Redesigning a two-helix minibinder against a nuclear transport factor 2 family protein

The target is a nuclear transport factor 2 family protein from Pseudomonadota, and the sequence shown may be one domain of it.

Target sequence: MSTEVTNAVQSYFAAIDGRHWDKVLSMMHTPFYLDYSSFGAGPGTDLSPGNVLDEWKLLLPGFDATHHQLSPLIIEENGNTATVRAYVTASHQISAAEGGDLWTVYGSYVLGLRKTDGKWRLSSNVFCFKFMTGNMELPAIAQSRAGSQTSTL

Starting binder, the first working design: SLIILEILLFALRRRFKQAQRRFQEMADNGDADSEELEELAKEMRSLSRRMKRARKRIEEEAKQ

Predicted starting complex, target first:
């Protein structure tokens, strides 16, 4: 199976967890289809990569750490497109948070990729929520912390 | 912003359901005078207000 597709997917989530936003942008196709309807959000929609990252910047830096662990990838490659399926365990951590340090979300991804100019870029992310555990207050704490940080810029 | 608000709402719903189940279990066992029962009731009221605010924000964002 394609080593390049595997590297693109794994590097994308590692860059998000590392807050390397310029690298994340370089790995995204325009437009980018985002579908989190399994969380009760509305239907999936196309967004610019910048708009997708604006959403994540309002939450993820508010955690002390985030960790997107993927299963081995199931890859279907067809010319300049690929579909990737994987389980995901997404752990979010805030040290010394009242009620516990961890909030973990379990689900799966269906990811689309396109190869343009010799480079694979993610073109879609469909998240399929399964369950979550831990301190359910952490997302609200993280949002508040990240909002305070973005006010200086 | 809609995605983050939906994530927050989803997490608040889980917390509310957990508090509700624990409250019902304690009520069924006749533990009505418990400080924990009072704290669960306060938590459920707070969560209900937060969920209402989150849903209102989602509706406002959807108009843009």
């Amino acid at each position: 199976m394609s080593t390049e597709v595997t590297n693109a997917v794994q590097s994308y989530f590692a860059a998000i967890d590392g807050r390397h936003w310029d690298k994340v942008l370089s790995m995204m196709h325009t437009p980018f289809y985002l579908d989190y309807s399994s969380f009760g959000a509305g239907p999936g929609t196309d967004l610019s990569p910048g708009n997708v990252l604006d959403e994540w910047k309002l939450l993820l830096p508010g955690f002390d750490a985030t960790h997107h662990q993927l299963s081995p990838l199931i890859i279907e490659e067809n010319g300049n497109t690929a579909t990737v399926r994987a389980y995901v365990t997404a752990s979010h951590q805030i040290s010394a948070a009242e009620g516990g340090d961890l909030w973990t979300v379990y689900g799966s991804y269906v990811l689309g990729l396109r190869k343009t100019d010799g480079k694979w870029r993610l073109s879609s992310n469909v998240f399929c929520f399964k369950f979550m555990t831990g301190n359910m207050e952490l997302p609200a704490i993280a949002q508040s912390r990240a909002g305070s940080q973005t006010s200086t810029l | 912003s809609l995605i983050i608000l939906e994530i927050l709402l989803f997490a608040l719903r889980r917390r509310f359901k957990q508090a509700q189940r624990r409250f019902q279990e304690m009520a069924d066992n006749g533990d009505a005078d418990s400080e924990e029962l009072e704290e669960l009731a306060k938590e459920m009221r707070s969560l209900s207000r937060r969920m209402k605010r989150a849903r209102k924000r989602i509706e406002e964002e959807a108009k843009q």

Every structure and every effect on binding described here is computed from models, not measured at the bench, so each outcome is a prediction.

Q: Round 1 makes one substitution in the starting binder, L47F, in helix 2. It swaps a branched aliphatic side chain for a larger aromatic one. What happens to predicted binding?

A: L47F is predicted to weaken binding, so the working design keeps L47. In the working design, L47 has no steady contact with the target, and the model gives no reliable placement for F47. The contacts therefore don't explain the loss. A residue away from the target can still matter to how the binder holds together, but nothing here shows that this is the cause.

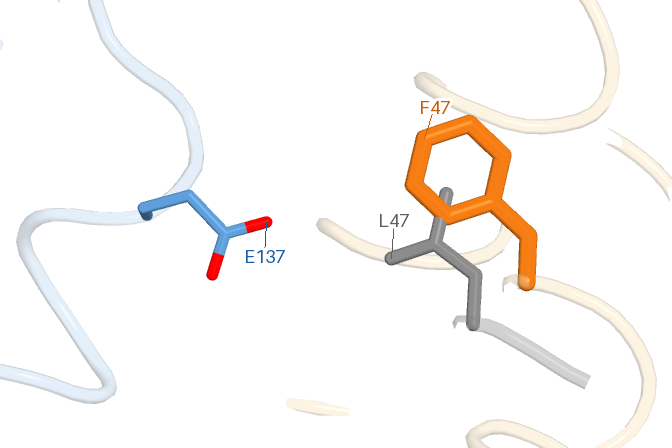
L47F in close-up, with the old side chain in gray, the new one in orange and the target's E137 in blue. Throughout, dashed lines are the polar contacts of just the one model drawn; a bond that most other predictions lack is treated as absent in the text.

Q: Round 2 combines I4L and F10H, both in helix 1. The first keeps a greasy side chain but changes its shape; the second replaces a greasy ring with a more polar one. Does the pair help?

A: The pair ranks lower, and the working design stays as it was. Before the change, the binder's I4 packs against the target's E55, L58 and L59, while F10 lies against F39, F129 and M132. Neither new side chain is placed with confidence. Histidine is probably a poorer match than phenylalanine for such a greasy surface, but the two substitutions are not separated, so the loss can't be assigned to either.

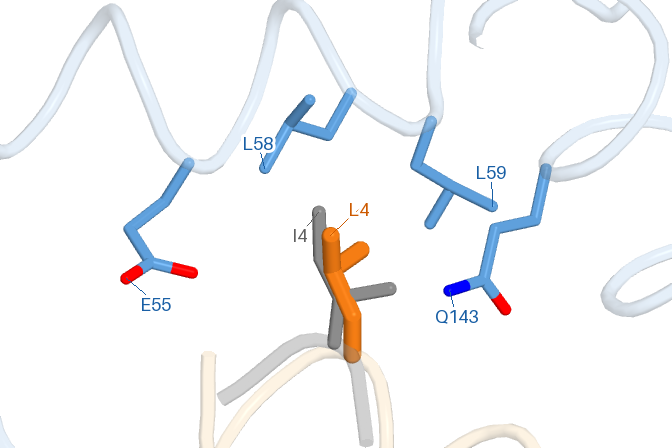
I4L in close-up, with the target's E55, L58, L59 and Q143.

Q: Round 3 pairs L8Q with F10L, again in helix 1. One substitution brings in a polar amide, and the other trades an aromatic ring for a smaller aliphatic chain. How does the double variant rank?

A: Predicted binding is weaker, and both changes are dropped. The binder's L8 starts out packed on the target's P139, A140 and Q143, and F10 on F39, F129 and M132. The model is unsure where Q8 and L10 go. A plausible reading is that the pair gives up greasy contact at both positions, though the round can't say which loss counts for more.

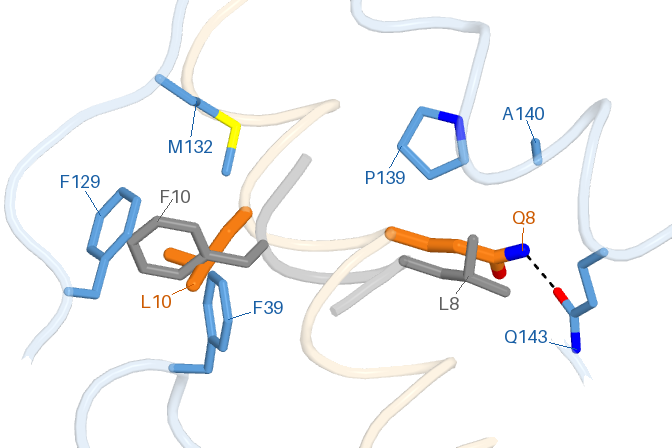
F10L and L8Q in close-up, with the target's F39, F129, M132, P139, A140 and Q143.

Q: Round 4 tries R14K and Q18M, further along helix 1. The first keeps a long, positively charged side chain; the second turns a polar side chain into a greasy one. Is there a gain?

A: Predicted binding is essentially unchanged, and the working design is kept. The contacts agree: R14 packs on the target's M132 and M136, and K14 does the same. At position 18, both glutamine and methionine make only marginal contact with M136. Lysine resembles arginine in length and charge, which probably lets it stand in here.

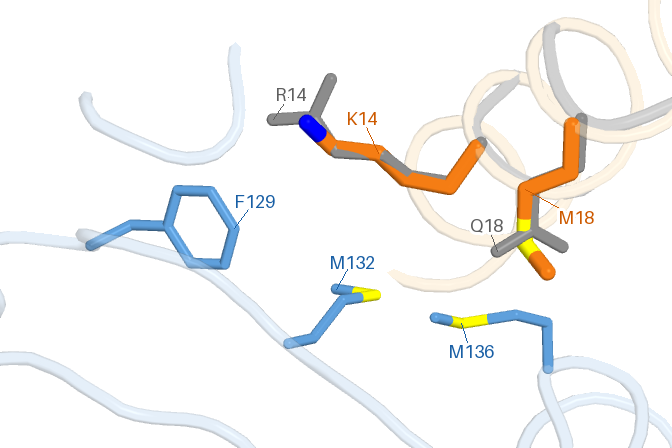
R14K and Q18M in close-up, with the target's F129, M132 and M136.

Q: Round 5 joins L8F and R15Q in helix 1. Leucine becomes a bulkier aromatic, and arginine becomes a neutral amide. Can the binder absorb both?

A: The double variant is computed to be unfavorable and isn't carried forward. L8 originally packs on the target's P139, A140 and Q143. R15 touches M136 and E137 and forms a salt bridge with E137. Neither replacement has a dependable modelled position. Glutamine carries no charge, so it can't keep that salt bridge, but the extra bulk at position 8 may contribute too.

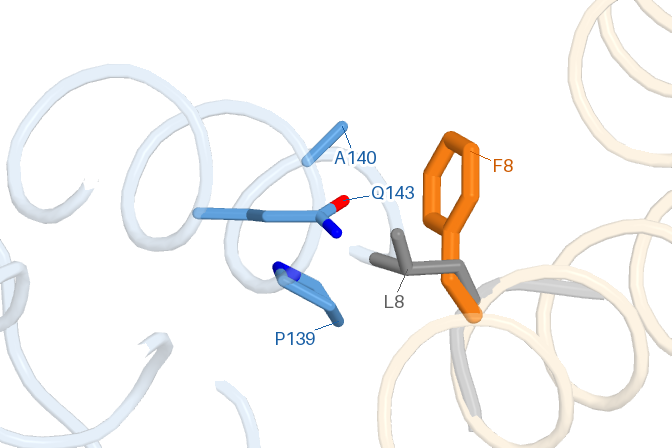
L8F in close-up, with the target's P139, A140 and Q143.

Q: Round 6 changes D31E, in the loop between the helices, and R50T, in helix 2. The first keeps its negative charge; the second removes a positive one. Which way does the ranking move?

A: It moves down, and the working design retains D31 and R50. D31 has no steady contact with the target, whereas R50 forms a salt bridge with the target's E137. The new residues are not confidently placed. Threonine is short and uncharged and can't replace the salt bridge, which offers a likely reason, although D31E is not ruled out as a contributor.

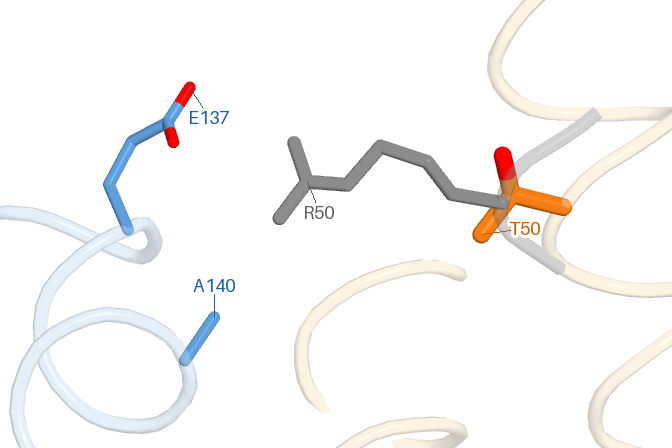
R50T in close-up, with the target's E137 and A140.

Q: Round 7 puts I4M together with R13A, both in helix 1. Position 4 stays greasy but becomes more flexible, while position 13 loses a long charged side chain. Is that an acceptable trade?

A: Binding is predicted to weaken, so I4 and R13 remain. The binder's I4 packs on the target's E55, L58 and L59; R13 has no steady target contact. Neither M4 nor A13 gets a trustworthy position. Methionine's different shape may suit the I4 site less well, but the paired change leaves this uncertain.

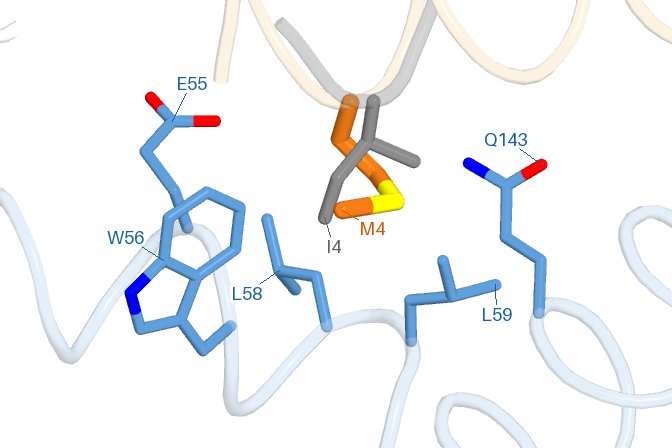
I4M in close-up, with the target's E55, W56, L58, L59 and Q143.

Q: Round 8 returns to position 14 in helix 1 with a single substitution, R14T. This is a more drastic change than lysine, since both length and charge go. What is the effect?

A: Predicted binding is about the same, and the working design keeps R14. Arginine packs on the target's M132 and M136, yet the model can't settle where T14 sits. The contacts don't explain why so large a chemical change costs so little. Perhaps the arginine's contacts contribute only modestly here.

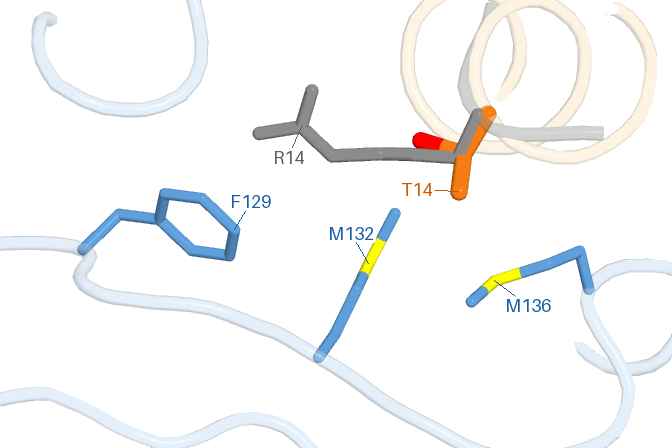
R14T in close-up, with the target's F129, M132 and M136.

Q: Round 9 makes R15P alone, in helix 1. It replaces a long, charged side chain with a rigid ring. How does the binder fare?

A: R15P ranks lower and is rejected. R15 contacts the target's M136 and E137 and makes a salt bridge with E137, while P15 has no reliable modelled pose. Proline lacks the charge for that salt bridge and also tends to disrupt helices. Either effect, or both, could account for the loss.

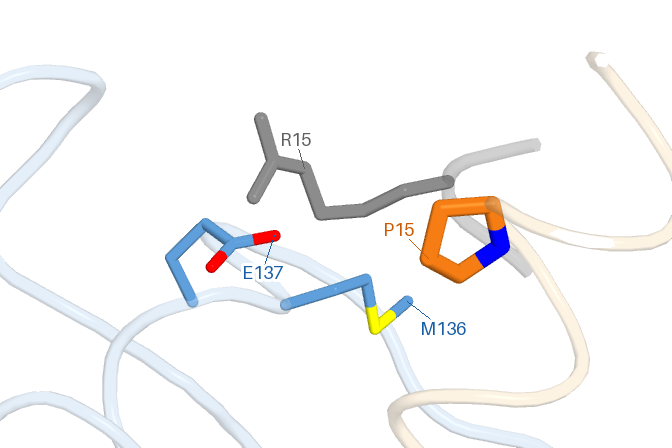
R15P in close-up, with the target's M136 and E137.

Q: Round 10 tests L5F near the start of helix 1, exchanging one greasy residue for a larger aromatic one. Does the added size matter?

A: Predicted binding is unchanged, and L5 stays. Neither leucine nor phenylalanine makes steady contact with the target at this position. Nearby, the backbones of L2 and I3 gain hydrogen bonds to the target's E55, while I4 loses its packing on that residue. These shifts may simply offset one another.

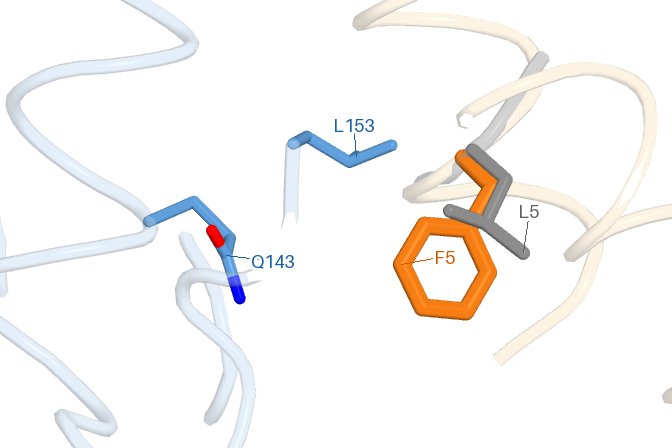
L5F in close-up, with the target's Q143 and L153.

Q: Round 11 combines F10Y in helix 1 with A54L in helix 2. Tyrosine keeps the aromatic ring and adds a hydroxyl group; leucine adds greasy bulk. What does the pair do?

A: The pair is predicted to strengthen binding by a large margin and becomes the new working design. F10 packs on the target's F39, F129 and M132; Y10 keeps the last two. Position 54 has no steady target contact before or after. Elsewhere, E6 gains packing on F39, and R14's side chain gains a hydrogen bond to the backbone of M132 while losing its packing there. S1's hydrogen bond to E55 now comes from its side chain, not its backbone, and I4 no longer packs on E55. With mixed contacts and two substitutions, the cause stays open; L54 could act within the binder itself.

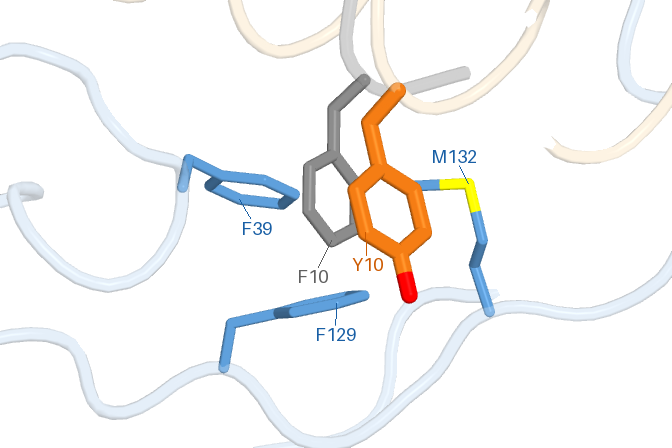
F10Y in close-up, with the target's F39, F129 and M132.

Q: Round 12 adds A11V to this design, in helix 1. The side chain stays greasy and becomes somewhat larger. Is the extra bulk useful?

A: Predicted binding is stronger, and V11 joins the working design. A11 packs on the target's M136, whereas V11 packs on M132. The backbones of S1 and I3 both hydrogen-bond to E55, and I3 now packs on E55 in place of Y36 and W56. S1's side-chain hydrogen bond to E55 is lost. Since this substitution stands alone, the gain belongs to it, probably because valine offers more greasy surface than alanine.

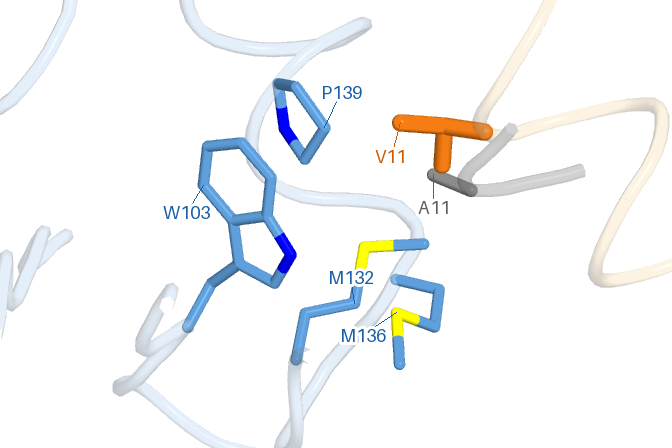
A11V in close-up, with the target's W103, M132, M136 and P139.

Q: Round 13 brings I3A and L8Y into helix 1. One trims a greasy side chain to a stub; the other installs a large ring with a hydroxyl group. Does the design tolerate them?

A: Predicted binding is sharply reduced, so I3 and L8 are kept. I3 packs on the target's E55 and also reaches it through a backbone hydrogen bond, while L8 packs on P139 and Q143. No confident placement emerges for A3 or Y8. Alanine offers much less surface for packing and tyrosine may be too bulky, but their shares of the loss are unknown.

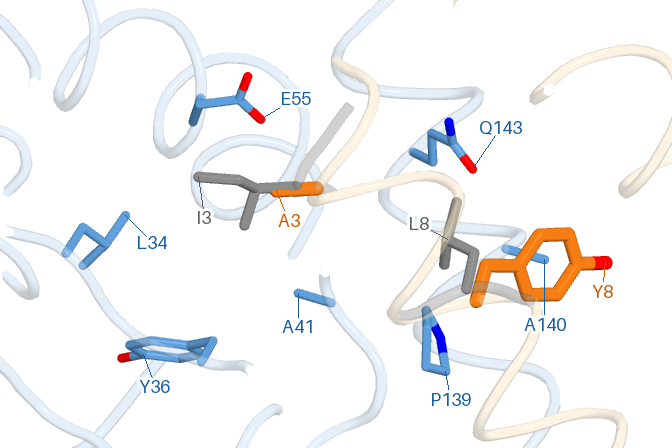
I3A and L8Y in close-up, with the target's L34, Y36, A41, E55, P139, A140 and Q143.

Q: Round 14 makes S1L in the opening loop and L8E in helix 1. A small polar residue turns greasy, and a greasy one turns negative. Do the new contacts pay off?

A: No: the double variant ranks far lower, and the working design is unchanged. L1 keeps the backbone hydrogen bond to the target's E55 and adds packing on L58. E8 trades packing on P139 and Q143 for packing on A140 and a hydrogen bond to Q143. I4 and V11 gain contacts as well, so the contact list doesn't explain the drop. One possibility is the cost of placing a charge on a largely greasy patch.

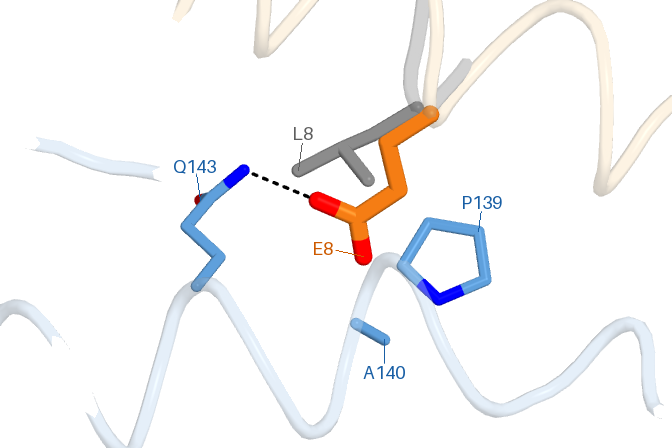
L8E in close-up, with the target's P139, A140 and Q143.

Q: Round 15 places tyrosine at two positions, V11Y in helix 1 and R50Y in helix 2. Can aromatic rings take over from valine and arginine?

A: The pair is predicted to weaken binding severely and is discarded. V11 packs on the target's M132, and R50 forms a salt bridge with E137. Neither tyrosine is placed reliably. Tyrosine is much larger than valine and lacks arginine's positive charge, so both changes are plausible contributors.

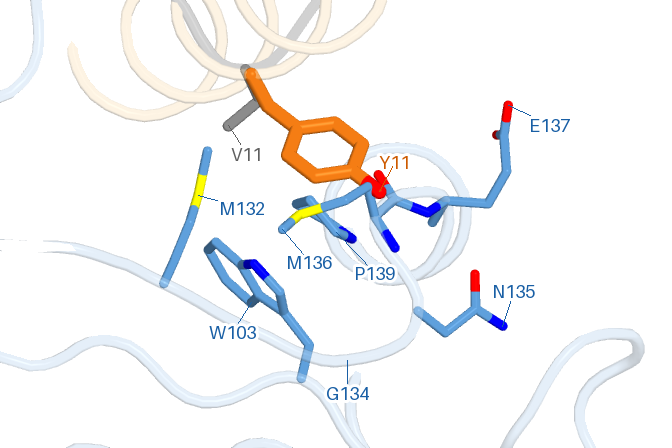
V11Y in close-up, laid onto the earlier design's pose, with the target's W103, M132, G134, N135, M136, E137 and P139.

Q: Round 16 joins E6K and Y10F in helix 1. The first reverses a charge; the second removes a hydroxyl group and restores the starting residue at position 10. What is the result?

A: Predicted binding is improved, and both substitutions enter the working design. E6 packs on the target's A41, and its side chain hydrogen-bonds to the backbone of G42; K6 keeps only the packing. Y10 packs on F39, G40 and F129, and F10 adds M132. V11 also gains contact with M136. The greasier ring may suit this pocket better, but the contribution of lysine can't be separated out.

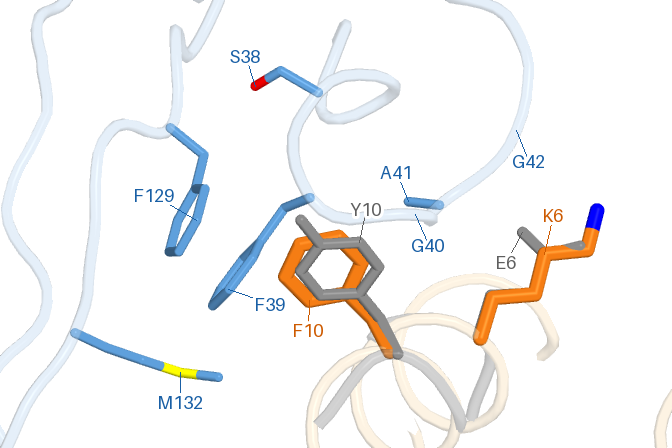
Y10F and E6K in close-up, with the target's S38, F39, G40, A41, G42, F129 and M132.

Q: Round 17 repeats L47F, in helix 2, now in the improved design. Does the new background change the answer?

A: This time predicted binding is about the same, and L47 is kept. Neither L47 nor F47 has steady contact with the target. The same substitution ranked lower in the starting binder, so its effect seems to depend on the surrounding sequence, though the contacts don't show how.

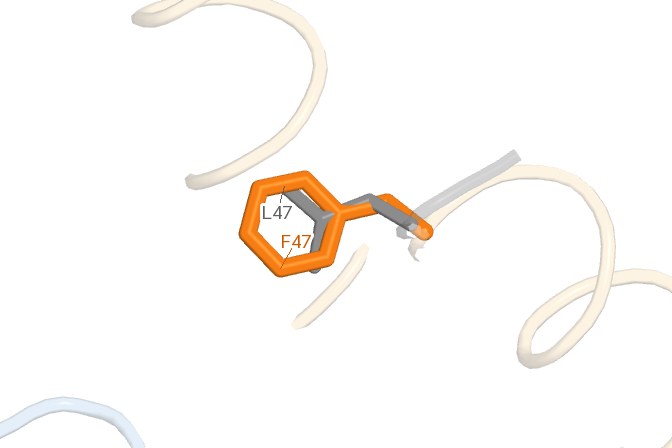
L47F in close-up, with no target residue close enough to be drawn.

The best design overall is the one set in round 16. It ranks far above the starting binder and differs from it by E6K, A11V and A54L, with phenylalanine back at position 10.

Final binder: SLIILKILLFVLRRRFKQAQRRFQEMADNGDADSEELEELAKEMRSLSRRMKRLRKRIEEEAKQ

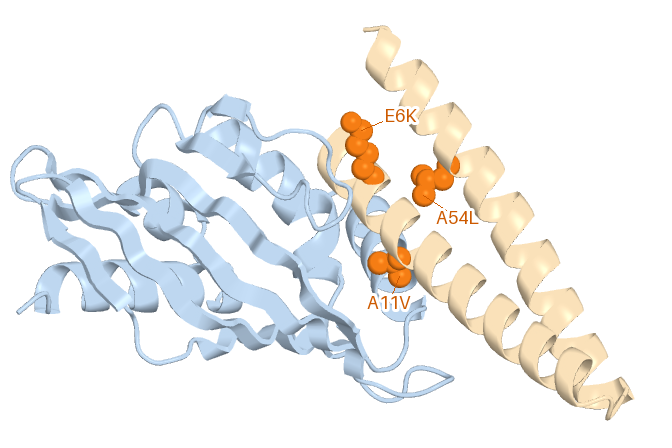
The whole final complex, with the target in pale blue, the binder in pale orange and the side chains that differ from the start as orange spheres.

What does this target want from a binder? The predictions favor a greasy face on helix 1, flanked by positive charge. Positions 3 and 4 lie near the target's E55 and do best as isoleucine; alanine at 3, and leucine or methionine at 4, appear only in losing pairs. Position 8 favors leucine beside P139 and Q143, since glutamine, phenylalanine, tyrosine and glutamate all rank lower, though always with a partner. Position 10 favors an aromatic ring against F39, F129 and M132: phenylalanine and tyrosine both appear in winning pairs, histidine and leucine in losing ones. I7 packs on F39 but is never varied.

Position 11 favors valine over alanine, the clearest single gain, while tyrosine there appears in a severe loss. Arginine at 15 and 50 pairs with the target's E137, and every replacement tried ranks lower, though only R15P is tested alone. Position 14 is forgiving. Lysine at 6 and leucine at 54 belong to winning pairs, so their own value remains unproven. The things to avoid, as far as these predictions go, are polar or poorly fitting side chains on the greasy face and the loss of positive charge near E137.